Biochemist: The target is Mu-like prophage FluMu transposase A from Pasteurellaceae, possibly just one domain of it: MLKLKDFYSVQELFEFHSQYLPSSIRRIKDKAERENWESRKRVGKGGGKEYALSSMPQALQDEIRNKLLF

The starting binder is a nanobody: QVQLVESGGGSVQAGGSLRLSCAASGNTRSIDVYGWFRQAPGKEREGVAALFRDLGRAYYADSVKGRFTVSLDNAKNTVYLQMNSLKPEDTALYYCAAFQAEDINGNIIVYTPLYWGQGTQVTVSA

Predicted structure:
């Protein structure tokens, strides 16, 4: 059984330690806003935004999917 | 409702190539992901490759990246695993699996491996 998410918080993205993302939460959020990633309001986790995986750069999408599958 | 039959396994020397086939029949339109798994004696079954049909994208375990390629022939409903530069460590029983997606609460997508083939043996000698 494999689990993937459609939306990720900036904290979750930071924890991937991706080579395609800046190395701080603030800079990741700035990148998501500058590039107009699709977002939604996070529920029940102290608020904030979640960003749609499908709206991120393709190289980042591929890295995240590969890490979660294997 | 879906049957999967693997073929193409065999014995080959290190550095050789093999192509595995997985023929799918039945209600194949319901399948969202095809996966290849392998199990060596005394080891747990591990994922090798996954092909997401809607995305048209494939993902690989680090141990096989650059050497293995998964593909789908929609006309034949057949999934292939091209294995190049084979190593003795690739010796295993190889399984094809078919997954269906379920959207949980509009956020988490769970892929359940509902259908499995019987497996085909790959043996790589030094």
């Amino acid at each position: 059984m494999l689990k993937l998410k459609d939306f990720y918080s900036v904290q979750e993205l930071f924890e991937f330690h991706s080579q395609y993302l800046p190395s701080s939460i603030r800079r990741i959020k700035d990148k998501a806003e500058r590039e107009n990633w699709e977002s939604r309001k996070r529920v029940g986790k102290g608020g904030g935004k979640e960003y749609a995986l499908s709206s991120m750069p393709q190289a980042l999408q591929d890295e995240i999917r590969n890490k979660l599958l294997f | 409702q879906v049957q999967l039959v693997e073929s193409g396994g065999g014995s080959v020397q290190a550095g050789g190539s093999l192509r595995l086939s997985c023929a799918a029949s039945g209600n194949t339109r319901s399948i969202d992901v095809y996966g290849w798994f392998r199990q060596a004696p005394g080891k747990e079954r591990e994922g090798v490759a996954a092909l997401f049909r809607d995305l048209g994208r494939a993902y690989y375990a680090d141990s096989v990246k650059g050497r293995f390629t998964v593909s789908l022939d929609n006309a034949k409903n057949t999934v292939y695993l091209q294995m190049n530069s084979l190593k003795p460590e690739d010796t295993a029983l190889y399984y094809c699996a078919a997954f269906q997606a379920e959207d949980i609460n509009g956020n988490i997508i769970v892929y359940t491996p509902l259908y499995w083939g019987q497996g085909t043996q790959v043996t790589v000698s030094a």

Where do they meet?

Structural biologist: In two places, with residues numbered sequentially along each chain, not by an antibody scheme. The binder's CDR3 pairs its backbone with target L2, L4 and D6 and reaches target R40. CDR2 lies against a helix bearing target D62, R65, N66 and L69. These structures and all the binding outcomes are predictions, with no measurements behind them.

Biochemist: Call the best design so far the template. What does Y59A/I108Q do to it?

Structural biologist: That variant is predicted to bind far more weakly, with no reliable placement on the target. Binder Y59, in CDR2, hydrogen-bonds to target D62 and lies across R65, N66 and L69, which alanine cannot span. Binder I108 only grazes the target, so I suspect the lost ring, though the edits come together.

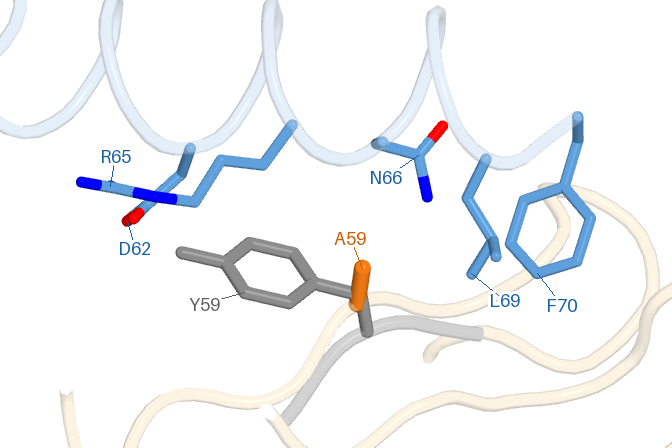
Y59A is shown with the old side chain gray, the new one orange, and target D62, R65, N66, L69 and F70 blue. These views use one predicted model apiece and draw its polar contacts as dashes; the text goes by what most predictions agree on, which may be fewer bonds.

Biochemist: And Y59N/I109L?

Structural biologist: Much weaker binding is predicted, and no convincing complex forms. Asparagine can hydrogen-bond but lacks tyrosine's broad face for covering the helix. Binder I109, in CDR3, pairs with the backbone of target L4 and touches D6, so its replacement may contribute too.

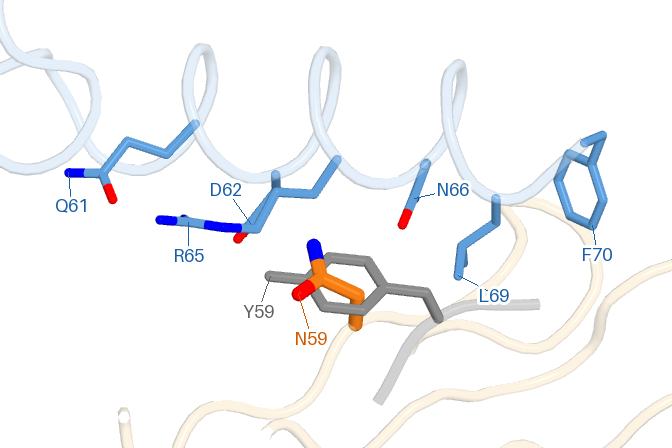
Y59N is shown near target D62, R65, N66 and L69.

Biochemist: What about L55D/N107M?

Structural biologist: It is predicted to bind far more weakly, and its position is uncertain. Binder L55 rests against target R65, while binder N107 touches target K5 and hydrogen-bonds to D6 and R40. Aspartate removes a nonpolar surface and methionine a polar amide, and either loss could matter.

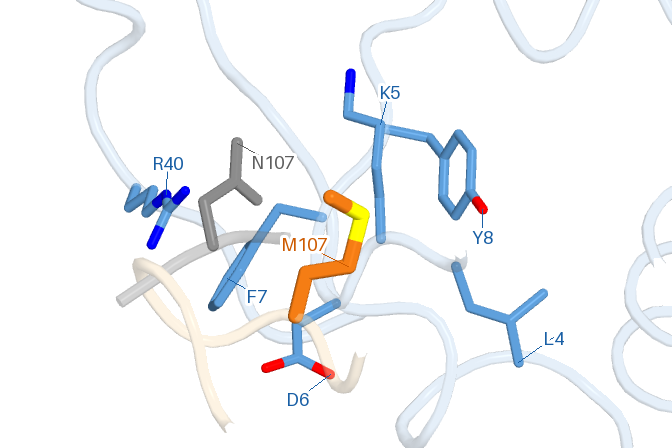
N107M is overlaid on the template's pose, near target K5, D6, F7 and R40.

Biochemist: How does R57L fare alone?

Structural biologist: Predicted binding is far weaker, leaving no dependable pose. Binder R57, in CDR2, touches target Q58 and forms a salt bridge with D62. Leucine is shorter and uncharged, which suggests that this polar part of the helix prefers a positive neighbor.

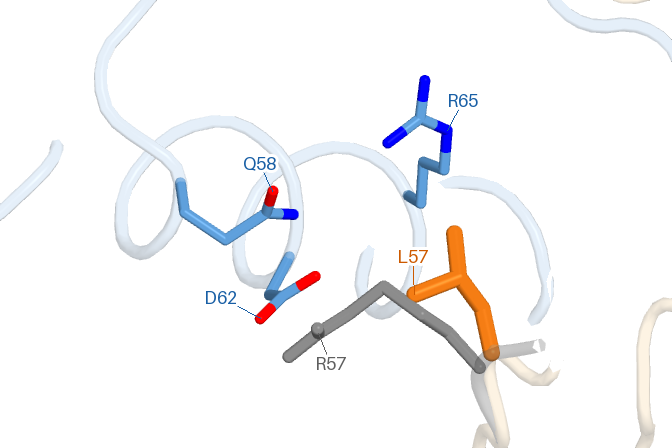
R57L is overlaid on the template's pose, beside target Q58, D62 and R65.

Biochemist: And R57K/T112D?

Structural biologist: This variant is predicted to bind more tightly and becomes the template. Binder T112, in CDR3, has no lasting partner, whereas D112 forms a salt bridge with target K3. Binder K57 stays positive but makes no steady contact here. The pose shifts, bringing binder A50, N105 and N107 against target F70, V43 and F7, respectively, while some CDR2 contacts lapse. The new salt bridge is a plausible cause, but neither edit is isolated.

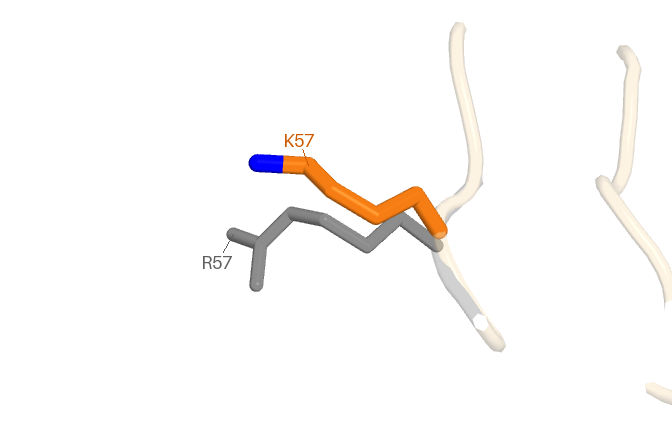
R57K is shown with the old binder overlaid on the new pose and no target residue close enough to draw.

Biochemist: What happens with I108H/I109Q?

Structural biologist: The prediction is weaker binding. In the shifted pose, binder I108 pairs with the backbone of target D6, and histidine preserves that. Binder I109 touches target K3 and K5, but glutamine keeps only K5. Poorer packing along the lysines' carbon chains may be the cost, though histidine could share the blame.

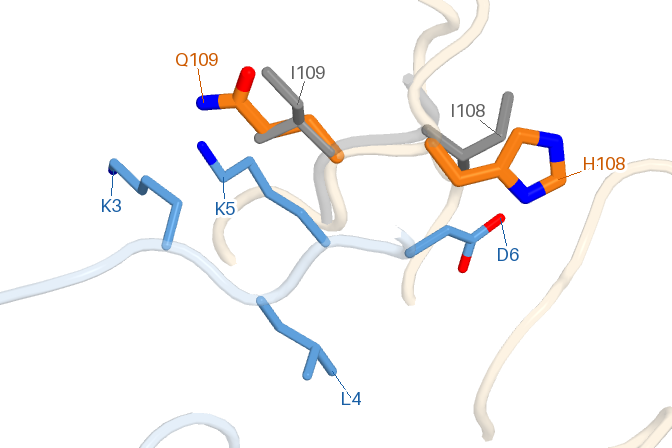
I108H/I109Q is shown alongside target K3, L4, K5 and D6.

Biochemist: What does A50I do in CDR2?

Structural biologist: It is predicted to bind much more weakly. Binder A50 touches target F70, and isoleucine reaches L69 as well. Meanwhile, binder I109 and V110 lose their packing with target K3 and L4. Extra bulk at one patch may pull the other out of alignment.

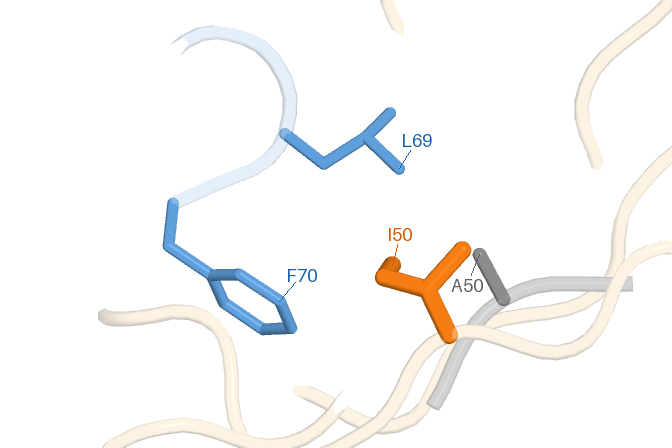
A50I is shown with target L69 and F70.

Biochemist: And F52L/N105M?

Structural biologist: Far weaker binding is expected. Binder F52, in CDR2, sits against target L69, whereas leucine only brushes L69 and R65. At binder position 105, methionine keeps asparagine's contact with target V43. That points toward the missing aromatic ring, without proving it.

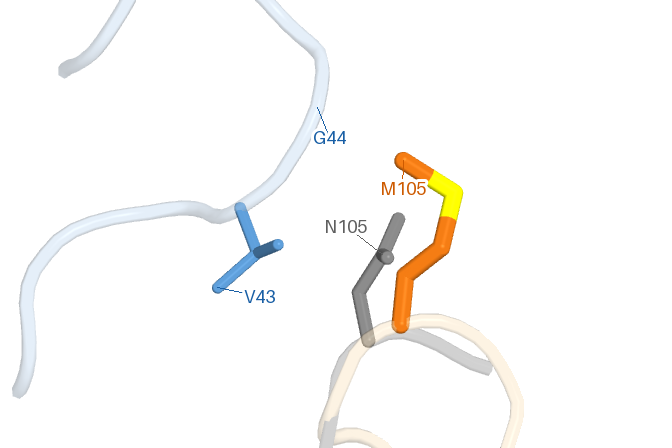
N105M is shown beside target V43 and G44.

Biochemist: How about A50L?

Structural biologist: The variant is predicted to bind far more weakly. It has no trustworthy pose, so I cannot say what replaces alanine's contact with target F70. With isoleucine also unfavorable, binder position 50 seems to have little room.

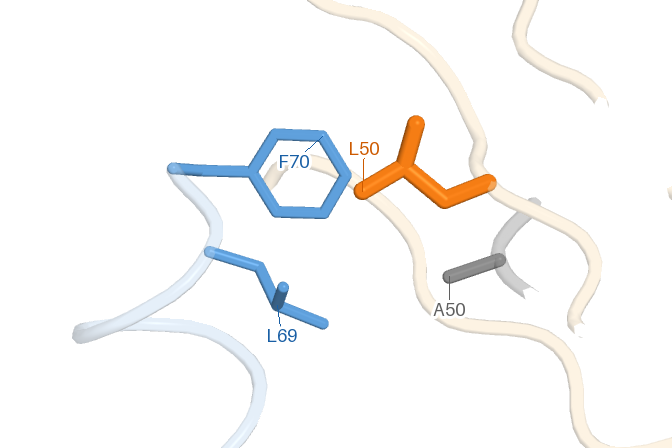
A50L is shown near target L69 and F70.

Biochemist: What comes of F52V/N105Y?

Structural biologist: Predicted binding weakens. Valine only skims target L69, where binder F52 makes fuller contact, and binder Y105 still meets target V43. Binder V33, L55 and K57 gain contacts without making up the difference. A smaller residue at 52 is again suspect, but again 105 changes with it.

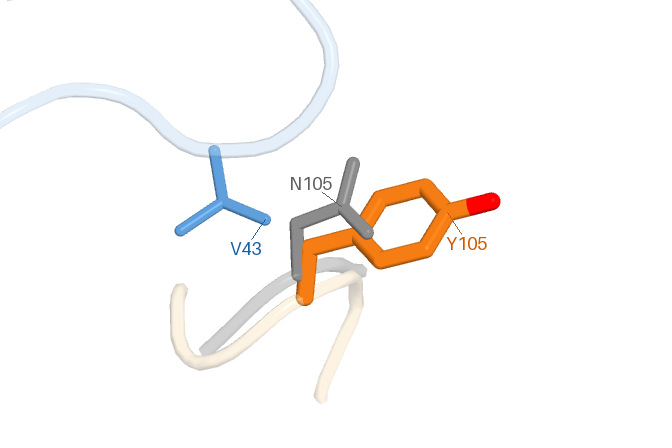
N105Y is shown next to target V43.

Biochemist: And I108R?

Structural biologist: Tighter binding is predicted, so I108R joins R57K/T112D in the template. Arginine keeps isoleucine's backbone hydrogen bond and packing with target D6 and adds a salt bridge to it, a likely source of the gain. The pose also shifts: binder V33 meets target L68, and framework G47 forms a backbone hydrogen bond with target L69, while binder A50 leaves target F70.

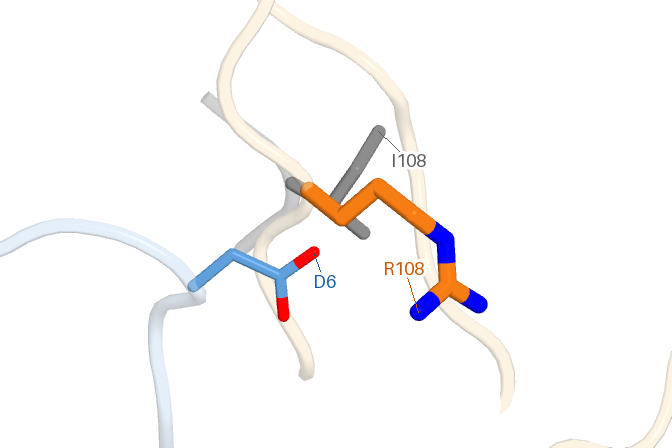
I108R is shown with target D6.

Biochemist: What does G106L do in the same loop?

Structural biologist: It is predicted to bind much more weakly. The backbone hydrogen bond to target R40 survives, but binder V33 and F52 lose target L68, and binder G47 loses its bond to target L69. Glycine allows backbone shapes that leucine resists, so a change in the loop may reseat the whole nanobody.

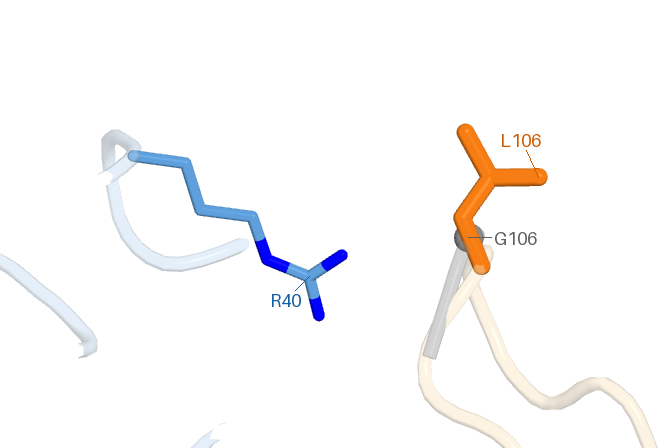
G106L is shown beside target R40.

Biochemist: And L55W, in CDR2?

Structural biologist: Binding is expected to be weaker. Tryptophan lies against target R65 as leucine does. Elsewhere the binder gains packing with target L69 and F70 but gives up the V33 and F52 contacts with target L68, along with its G47 hydrogen bond. The large ring may impose a less favorable seating.

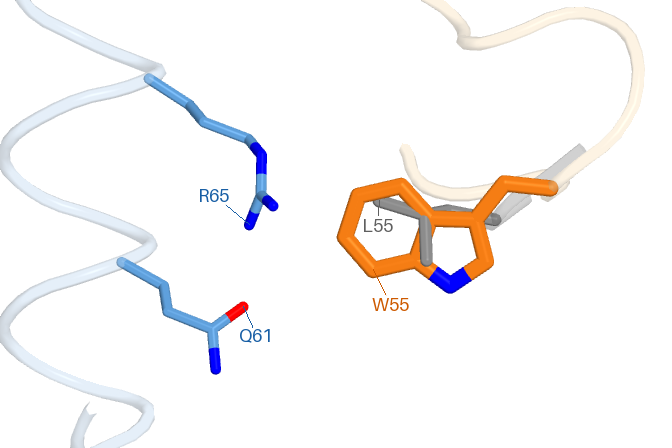
L55W is shown near target Q61 and R65.

Biochemist: What about Y59D/N107R?

Structural biologist: That pair is predicted to bind far more weakly, with no credible arrangement of the complex. Aspartate removes the ring covering the helix and would put a negative charge near target D62. Arginine replaces binder N107, which hydrogen-bonds to the backbone of target D6 and F7, and would bring a positive charge near target K5. Either could be disruptive.

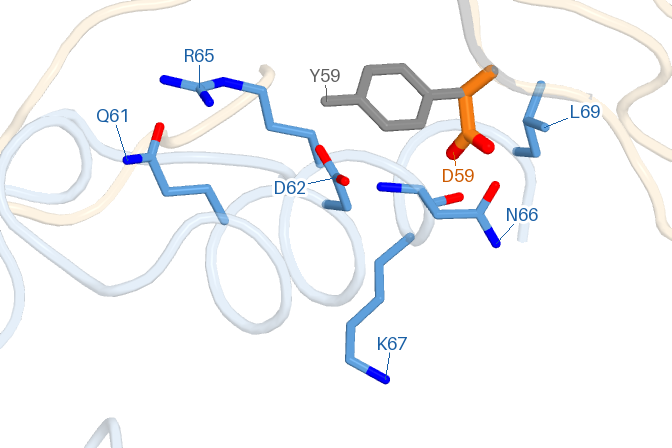
Y59D is overlaid on the template's pose, near target D62, R65, N66 and L69.

Biochemist: How does V110L fare?

Structural biologist: It is predicted to bind more tightly and is carried into the template. This CDR3 residue keeps its backbone hydrogen bonds with target K3 and L4 and its packing against L4. The longer leucine also reaches target L68, so it probably helps by linking the strand and the helix through one hydrophobic side chain.

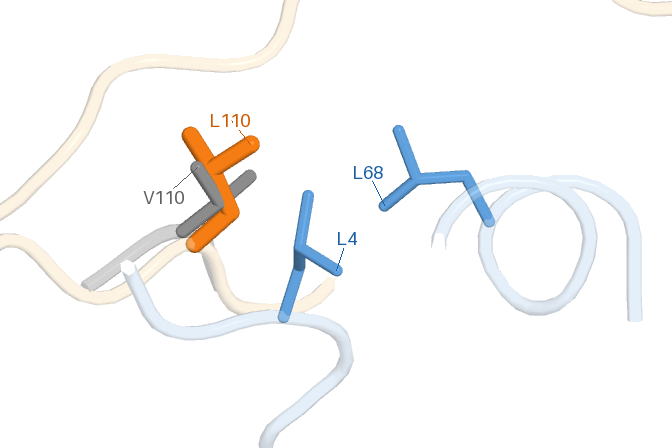
V110L is shown with target L4 and L68.

Biochemist: And F99L/I109V?

Structural biologist: Much weaker binding is predicted. Binder F99, in CDR3, rests on target L68, while leucine finds no lasting partner. At binder position 109, valine keeps target K5 but trades L2 for K3. Binder V33 and F52 also lose target L68, and the G47 hydrogen bond goes. The cluster around L68 appears to unravel, though I cannot assign that to one edit.

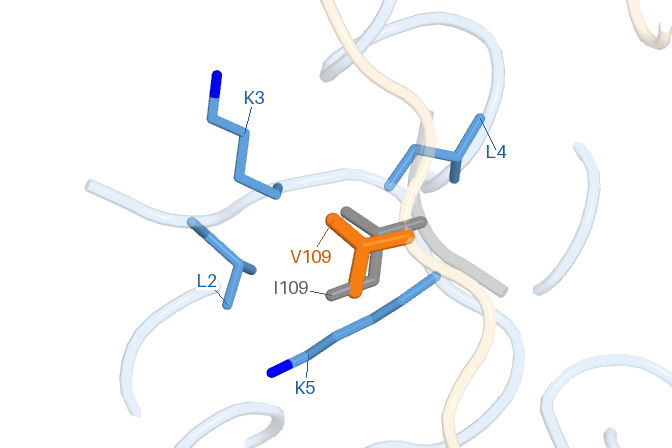
I109V is shown alongside target L2, K3, L4 and K5.

Biochemist: Which design comes out best overall?

Structural biologist: The one carrying R57K/I108R/V110L/T112D. It is predicted to bind far more tightly than the starting nanobody, with a confidently modelled interface. Its sequence is: QVQLVESGGGSVQAGGSLRLSCAASGNTRSIDVYGWFRQAPGKEREGVAALFRDLGKAYYADSVKGRFTVSLDNAKNTVYLQMNSLKPEDTALYYCAAFQAEDINGNRILYDPLYWGQGTQVTVSA

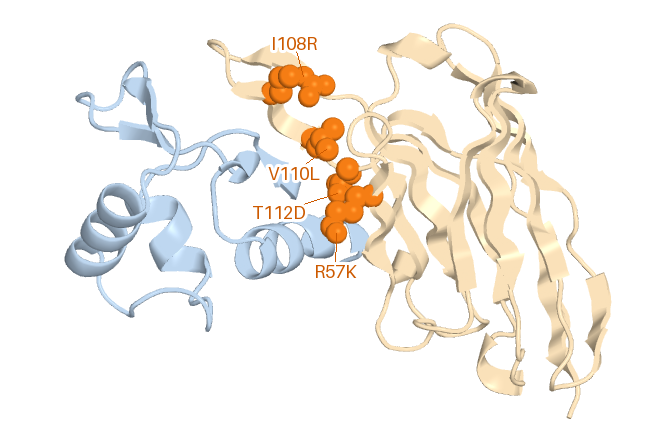
The whole final complex is shown with the target pale blue, the binder pale orange, and the side chains of R57K/I108R/V110L/T112D as orange spheres.

Biochemist: So what does this target want from a binder?

Structural biologist: The predictions favor a CDR3 that pairs its backbone with the target's N-terminal stretch and complements its charges, with binder R108 facing target D6 and binder D112 facing target K3. They also favor hydrophobic cover for target L4 and L68: binder L110 and F52 touch both, and V33 and F99 help surround L68. On the helix, they favor tyrosine at binder position 59 and a positive residue at 57, both engaging target D62 in the final model, with leucine at 55 against target R65.

Biochemist: And what should a designer avoid?

Structural biologist: Single edits argue against added bulk at binder positions 50, 55 and 106, and against leucine at 57. Replacing binder F52, Y59, F99, N107 or I109 also accompanies weaker predicted binding, though only paired edits support that. Added contacts alone are a poor guide. The predictions favor edits that supply a matching charge or a little hydrophobic reach while keeping CDR3 paired with the target's backbone.